# Nanobody mutations at a helix-and-strand site on a Shimia putative quinol monooxygenase

A tryptophan on a helix marks the site examined here on a putative quinol monooxygenase from Shimia. Around it, leucine, isoleucine and phenylalanine side chains mingle with polar and charged groups from helices, loops and a strand. All structures and outcomes are predictions, with no measured affinities behind them.

Target sequence: MTVTIMASFYLGSPNRTRVREGLLQLARRVLNEQNCLRFDIHTGTDDPGQFILFHRWESRRDWQLFLNSDALHAFQDLFEDGVTDLVIKELTPHFVPTAASSVHAR

Starting nanobody: EVQLVESGGGLVQPGGSLTLSCAASGSIDDFFKLAWYRQAPGKKRELVAGIIGEVFKNYMDSVKGRFTISRDNAKNSVYLQMNSLRAEDTAVYYCAAQSYENGETVYWGQGTLVTVSS

The predicted pose of the binder on its target:
């Protein structure tokens, strides 16, 4: 039912700060306005040009709607210097049950 | 299963233009990523251009401003318009797709040769 996505890419200087801030704004928008359950943004601790994103959607349709959205389109202009090493993978999450989750599963 | 067939490759002079086409056997609406890769002799395959969803495009630095990727959902086709061609663009070009249904699988075409030479 839910869809979990990892996206990984590299940005050369000088776009890194603009792209990171734009991703934070995009994340806030989709978490508030779309059926996005998680949108996490990471950069490499010793390689600030490497970006790794994890996001999760309530359904495949919600993921498809995001990829075709005006929000993502408006974000595209921030990639003036281009993206390299772009990888997008669907992941199968294996959650560790919490005490609250175990009670509900009963 | 999805099949991808590239066409439009050939011999072209430096500074010339060429349009590559990739026809899909099914609806390209089913794919979250459509891309062109290339591989020159003795080199690794590299991403040239991609479309994520219908609007998000990315390009490798050396082709930015010269190449344009596009999609035509009505024709179930992906295109690569290549302008201002250089000898370094000589390669076999491959169409690739990843579907919404099975995002871990990449479907590949068999490739089309582009030769840029005087």
């Amino acid at each position: 039912m839910t869809v979990t996505i990892m996206a990984s890419f590299y940005l050369g200087s000088p776009n890194r700060t603009r792209v990171r801030e734009g991703l934070l704004q995009l994340a806030r928008r989709v978490l508030n306005e779309q059926n996005c359950l998680r949108f996490d943004i990471h950069t490499g601790t010793d390689d600030p040009g490497q970006f790794i994103l994890f996001h999760r959607w309530e359904s495949r349709r919600d993921w498809q709607l995001f990829l075709n959205s005006d929000a993502l389109h408006a974000f595209q202009d921030l990639f003036e210097d281009g993206v390299t090493d772009l990888v997008i993978k669907e992941l199968t999450p294996h959650f560790v049950p919490t005490a609250a989750s175990s009670v509900h599963a009963r | 299963e999805v099949q991808l067939v590239e066409s439009g490759g050939g011999l072209v002079q430096p500074g010339g233009s060429l349009t590559l086409s990739c026809a899909a056997s099914g609806s390209i609406d089913d794919f979250f990523k459509l891309a062109w890769y290339r591989q020159a002799p003795g080199k690794k395959r590299e991403l040239v251009a991609g479309i994520i969803g219908e609007v998000f495009k990315n390009y490798m630095d050396s082709v930015k401003g010269r190449f344009t990727i596009s999609r035509d959902n009505a024709k179930n086709s992906v295109y690569l318009q290549m302008n201002s061609l250089r000898a370094e663009d000589t390669a076999v070009y491959y169409c690739a797709a990843q579907s919404y249904e099975n995002g871990e699988t990449v479907y590949w075409g068999q490739g089309t040769l582009v030769t840029v030479s005087s």

Numbering is sequential along each chain and follows no antibody scheme. Initially, binder Phe32 and Tyr100 lie against that tryptophan, Trp63, while binder Ile52 meets target Leu67, Leu86 and Ile88. Each mutant is made from, and compared with, the best design so far, called the parent.

## V55R

Val55, in the binder's CDR2, rests against target His73. With arginine in its place, the mutant ranks worse, and the parent is kept. No reliable bound pose emerges, so contacts cannot explain the result.

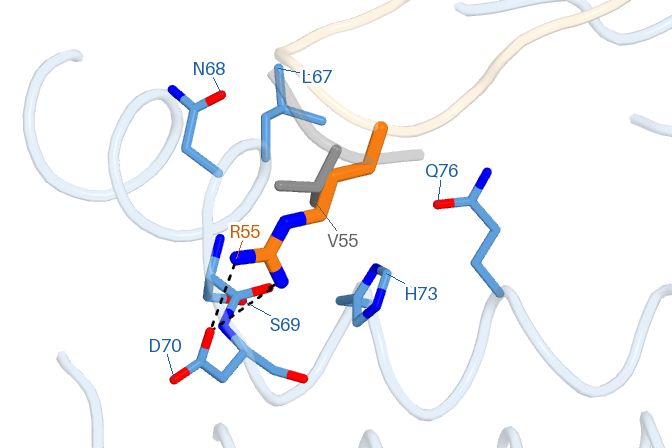
V55R with target Leu67, Asn68, Ser69, Asp70, His73 and Gln76, with the old side chain gray, the new one orange and target residues blue. In every panel, a dashed line is a polar contact in that particular model; the text goes by what most predictions agree on, which may be fewer bonds.

## Y100T

In CDR3, Tyr100 lies against target Trp63, Gln64 and Leu67 and makes a backbone hydrogen bond to Arg60. The predicted effect of threonine is negative, so tyrosine stays. The mutant cannot be placed with confidence; a short, branched side chain probably covers too little of this helix.

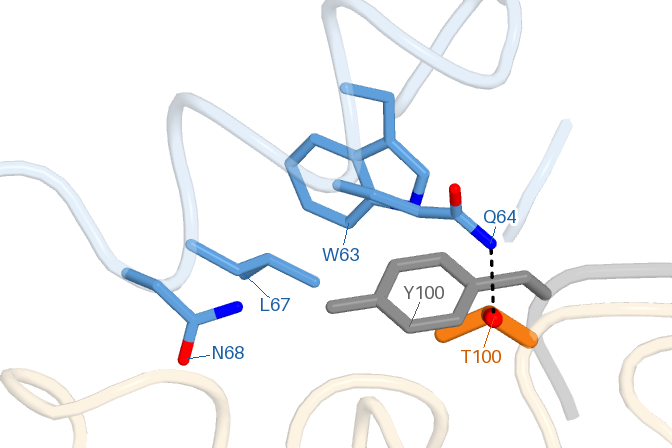
Y100T beside target Trp63, Gln64, Leu67 and Asn68.

## F56S

Serine replaces CDR2 Phe56, whose ring contacts target Leu72, Gln76 and Phe79. The mutation is predicted to weaken binding and is dropped. The resulting pose is uncertain, but a small hydroxyl side chain seems a poor match for this largely nonpolar patch.

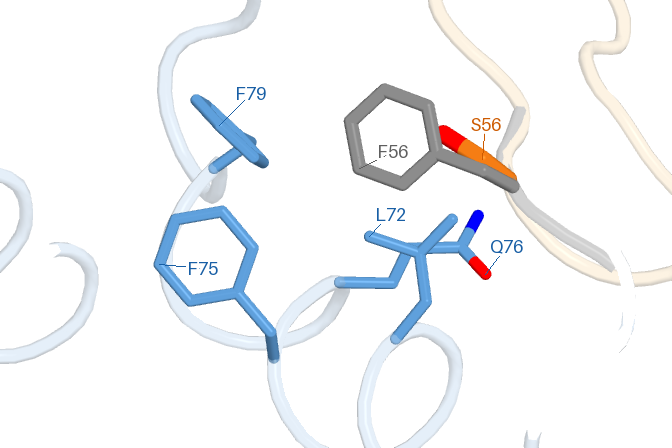
F56S laid onto the earlier design's pose, with target Leu72, Phe75, Gln76 and Phe79.

## F56Q

The same ring, set against target Leu72, Gln76 and Phe79, becomes glutamine. This mutant also ranks worse, leaving the parent unchanged, and has no dependable pose. Glutamine is longer than serine, which suggests that reach is insufficient when the side chain ends in a polar group.

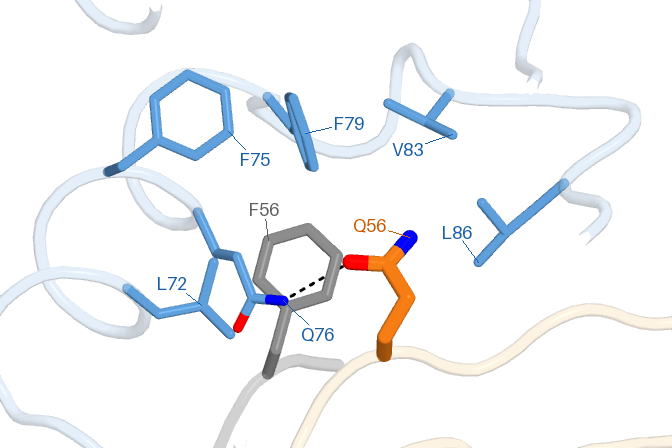
F56Q among target Leu72, Phe75, Gln76, Phe79, Val83 and Leu86.

## E104N

Glu104 in CDR3 only grazes target Glu90. Changing it to asparagine has a positive predicted effect, and this mutant becomes the parent. Asn104 hydrogen-bonds to the backbone of Glu90. The neutral amide probably helps both by pairing with the strand and by removing a negative charge from beside another.

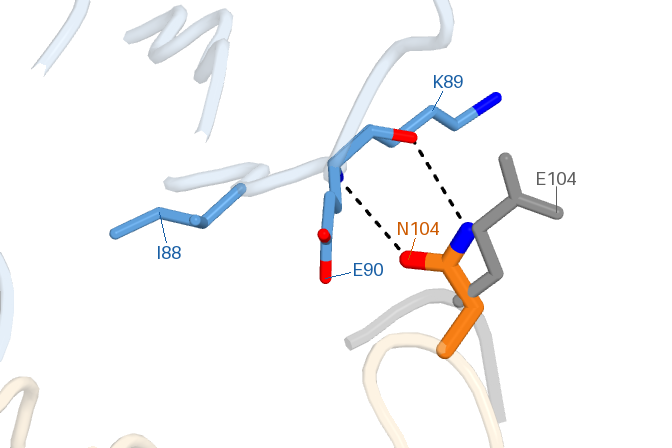
E104N next to target Ile88, Lys89 and Glu90.

## V55R in the E104N parent

Arginine again replaces binder Val55, which in this parent touches target Leu72, His73 and Gln76 and has a backbone hydrogen bond to Gln76. This time the mutant ranks better, and E104N+V55R is carried forward.

Arg55 both leans on and hydrogen-bonds to His73, although binder Phe56 gives up target Leu72, Phe75 and a backbone hydrogen bond to Gln76. The two arginine mutants differ only at position 104, so the benefit depends on context. Perhaps Asn104 steadies the complex enough for the long side chain to find a partner.

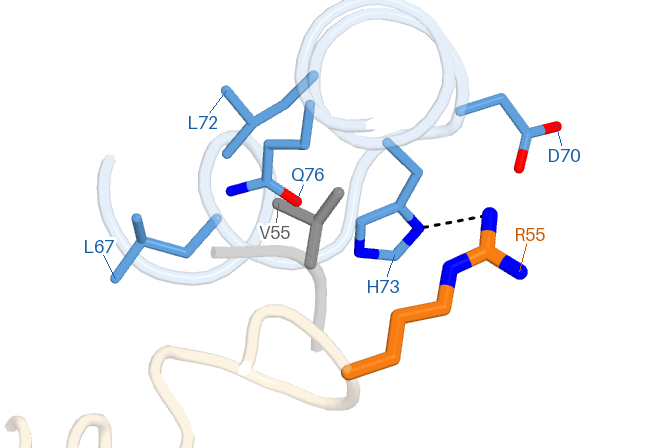
V55R with target Leu67, Asp70, Leu72, His73 and Gln76.

## G53Q

Gly53 in CDR2 makes marginal contact with target Leu67 and Asn68. The glutamine mutant ranks far worse, and glycine is retained.

Gln53 lies against Leu67 and hydrogen-bonds to Asn68, while binder Lys33 and Gln98 gain hydrogen bonds to the target backbone at Leu86 and Ile88, respectively. However, binder Glu54 loses its packing and backbone hydrogen bond with Asn68, and binder Asp29 its backbone hydrogen bond to target Gln64. Glycine may permit a close loop fit that the added contacts cannot replace.

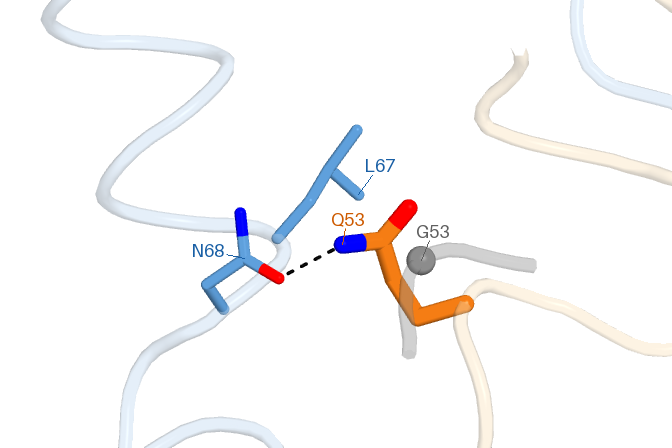
G53Q beside target Leu67 and Asn68.

## F56L

Binder Phe56 now contacts target Gln76, Phe79, Val83 and Leu86. Leucine here is predicted to weaken binding and is not adopted. Leu56 keeps these partners except Val83, suggesting that shape and reach matter as well as hydrophobicity.

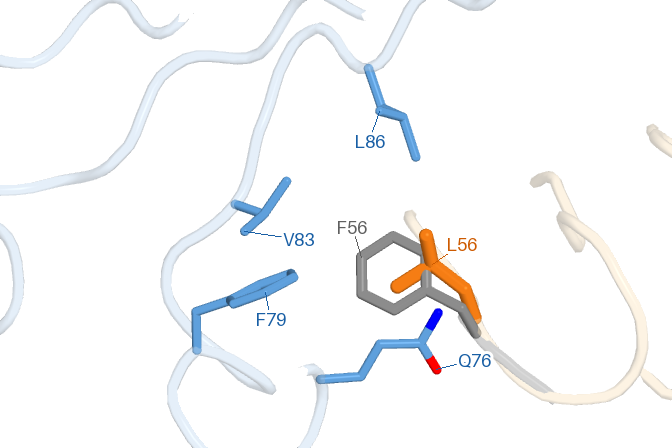
F56L with target Gln76, Phe79, Val83 and Leu86.

## G103P

Proline replaces CDR3 Gly103, which forms a backbone hydrogen bond to target Glu90. The mutation is predicted to strengthen binding, making E104N+V55R+G103P the parent.

Pro103 rests against target Trp63 and Glu90, and binder Asn104 gains contact with target Lys89. The glycine's hydrogen bond disappears, as does that between binder Asp29 and target Gln64. Added packing and a stiffer loop plausibly outweigh these losses.

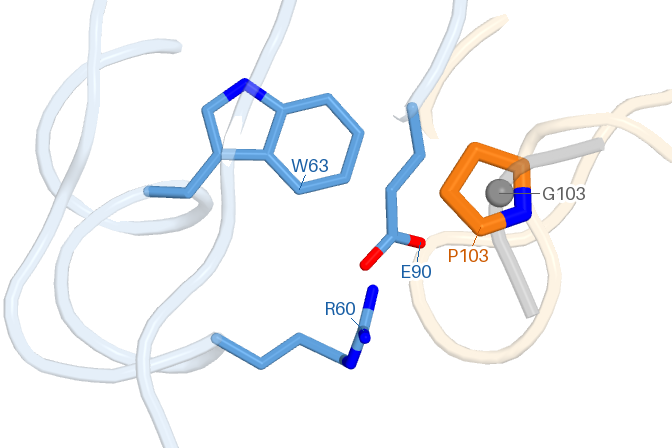
G103P near target Arg60, Trp63 and Glu90.

## F32H

Phe32 in CDR1 sits against target Trp63, Leu67 and Ile88. The predicted effect of histidine is strongly negative, and the parent stands.

His32 finds no lasting contact and the binder shifts. Its Tyr100 gains contact with target Ile88 and a backbone hydrogen bond to Trp63, and its Glu101 a backbone hydrogen bond to target Arg60. In CDR2, Ile52 leaves target Ile88, Glu54 loses its backbone hydrogen bond to target Asn68, and Arg55 stops packing against target His73. Although aromatic, histidine is probably too polar for this hydrophobic cluster.

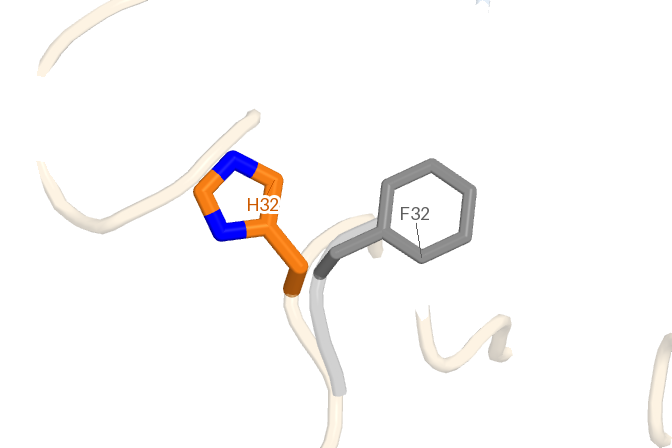
F32H, with the old binder laid onto the new pose and no target residue near enough to draw.

## N104Y

Binder Asn104 lies along target Lys89 and Glu90 and hydrogen-bonds to the Glu90 backbone. With tyrosine there, the mutant ranks far worse, so asparagine stays. Tyr104 preserves both interactions with Glu90 but loses Lys89. The bulky ring may fit the strand poorly, though this modest contact change does not fully explain so large a drop.

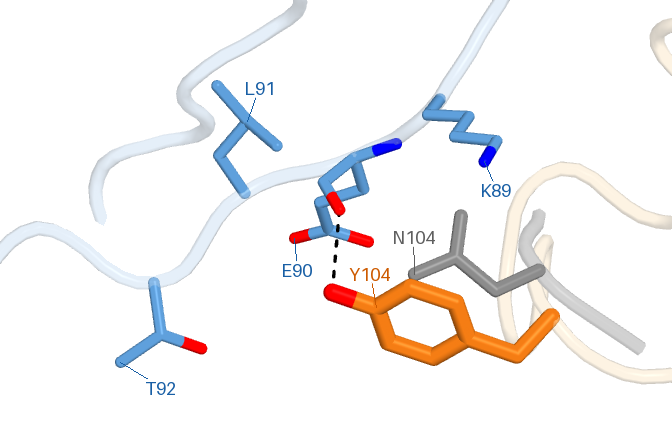
N104Y alongside target Lys89, Glu90, Leu91 and Thr92.

## D29Y

In this parent, CDR1 Asp29 only brushes target Gln64. The tyrosine mutant ranks about the same and is not carried forward. Tyr29 is just as loosely associated with Gln64, so the position appears too peripheral for this change in size and charge to matter.

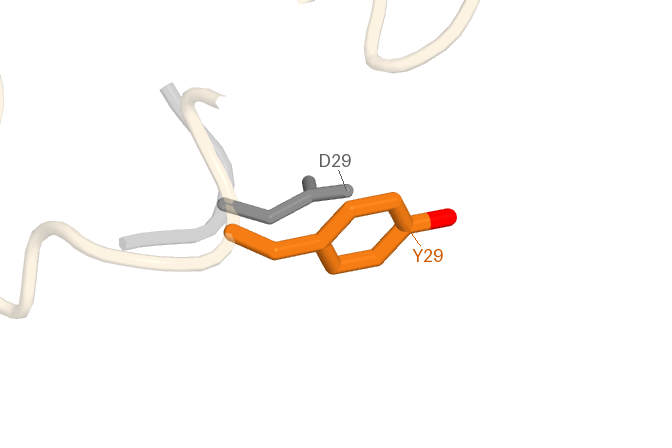
D29Y, with no target residue close enough to be shown.

## Q98A

Alanine replaces CDR3 Gln98, which has only glancing contact with target Ile88. The predicted effect is neutral, and the parent is kept. Ala98 has no persistent target partner, implying that the glutamine side chain contributes little.

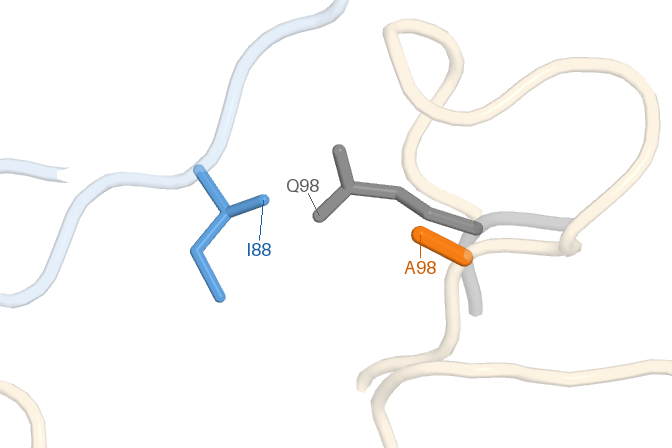
Q98A with target Ile88.

## Y100D

Binder Tyr100 now lies against target Trp63 and Gln64, hydrogen-bonds to Asn68 and keeps its backbone hydrogen bond to Arg60. Aspartate is predicted to weaken binding greatly and is rejected. No trustworthy pose results. Losing the ring and bringing a charge up to the tryptophan are both likely to be costly.

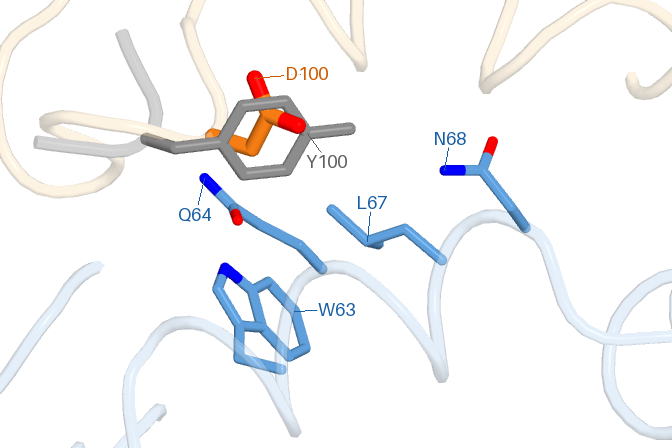
Y100D beside target Trp63, Gln64, Leu67 and Asn68.

## Y100A

The same tyrosine, engaged with target Arg60, Trp63, Gln64 and Asn68, becomes alanine. The mutant ranks far worse, and tyrosine remains. Ala100 keeps the backbone hydrogen bond to Arg60 and contact with Gln64, but reaches neither Trp63 nor Asn68. Together with threonine and aspartate, this suggests that the site needs the large side chain as well as the backbone bond.

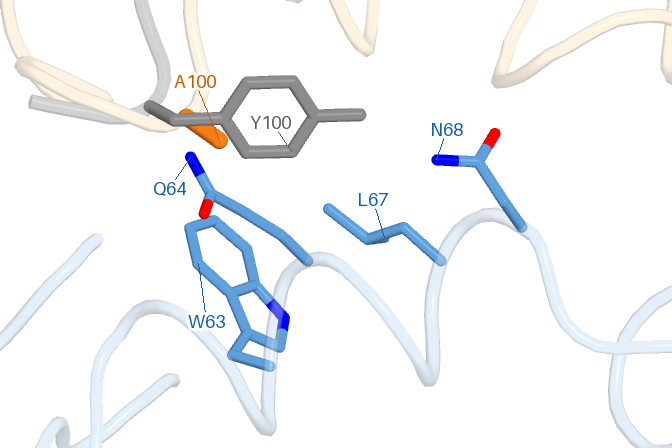
Y100A with target Trp63, Gln64, Leu67 and Asn68.

## F56I

Binder Phe56 touches target Gln76 and Phe79 in the current parent. Isoleucine leaves the ranking essentially unchanged, and phenylalanine is kept.

Ile56 meets target Leu72, His73 and Gln76, while binder Ile52 loses target Ile88. The new packing may offset what is lost. Leucine ranks worse in an earlier parent, so the difference between these isomers could reflect either branching or background.

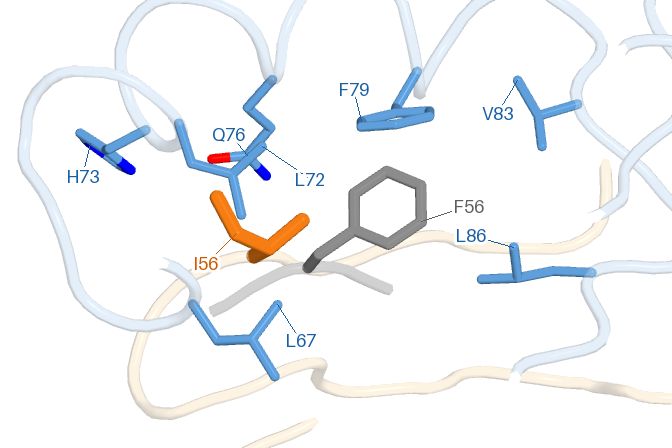
F56I among target Leu67, Leu72, His73, Gln76, Phe79, Val83 and Leu86.

## F32N

Asparagine replaces binder Phe32, the ring against target Trp63, Leu67 and Ile88. The predicted effect is strongly negative, and the parent is retained.

Asn32 makes no stable contact, and the binder shifts much as it does with histidine: Tyr100 and Glu101 gain the same interactions, while Ile52, Glu54 and Arg55 suffer the same losses. This shared response to polar replacements suggests that Phe32 anchors the orientation on which CDR2 depends.

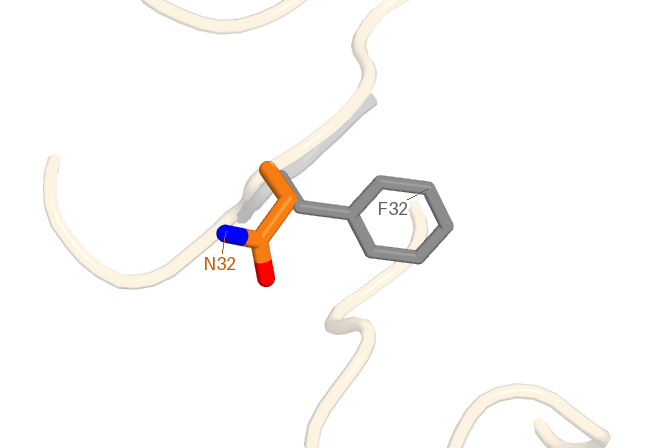
F32N, with the old binder laid onto the new pose and no target residue within drawing range.

## E104N+V55R+G103P

The best design overall is E104N+V55R+G103P, which ranks far better than the starting nanobody and has a confidently predicted interface.

Final sequence: EVQLVESGGGLVQPGGSLTLSCAASGSIDDFFKLAWYRQAPGKKRELVAGIIGERFKNYMDSVKGRFTISRDNAKNSVYLQMNSLRAEDTAVYYCAAQSYENPNTVYWGQGTLVTVSS

In this model, binder Arg55 rests against target His73, forms a salt bridge with Asp70 and hydrogen-bonds to the backbones of Asn68 and Ser69. Lys64 of the binder's framework hydrogen-bonds to the backbone of target Asp81.

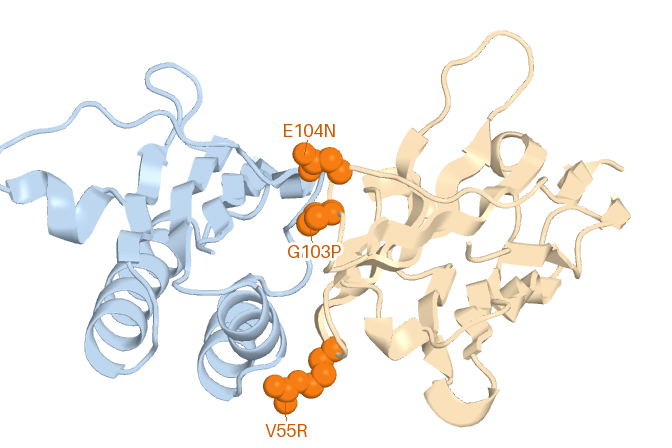
The whole final complex, with the target pale blue, the binder pale orange and side chains that differ from the start as orange spheres.

## What the target wants from a binder

The predictions favor a hydrophobic center, with binder Phe32 against target Trp63, Leu67 and Ile88, and binder Ile52 against Leu67, Leu86 and Ile88. They favor tyrosine at binder position 100, spanning target Trp63 to Asn68, and proline at 103, bridging target Trp63 and Glu90. Binder position 56 does best with a suitably shaped nonpolar side chain near target Gln76, with phenylalanine and isoleucine ranking alike.

Around this center, the models prefer a compact, neutral asparagine at binder position 104 for the target's Glu90 backbone. With that in place, they prefer arginine at 55, facing target Asp70 and His73. Glycine at 53 appears to preserve the hold of binder Glu54 on target Asn68, while positions 29 and 98 tolerate the mutations tried.

The predictions argue against polar replacements at binder positions 32 and 56, leucine at 56, small or acidic residues at 100, glutamine at 53, and glutamate or tyrosine at 104.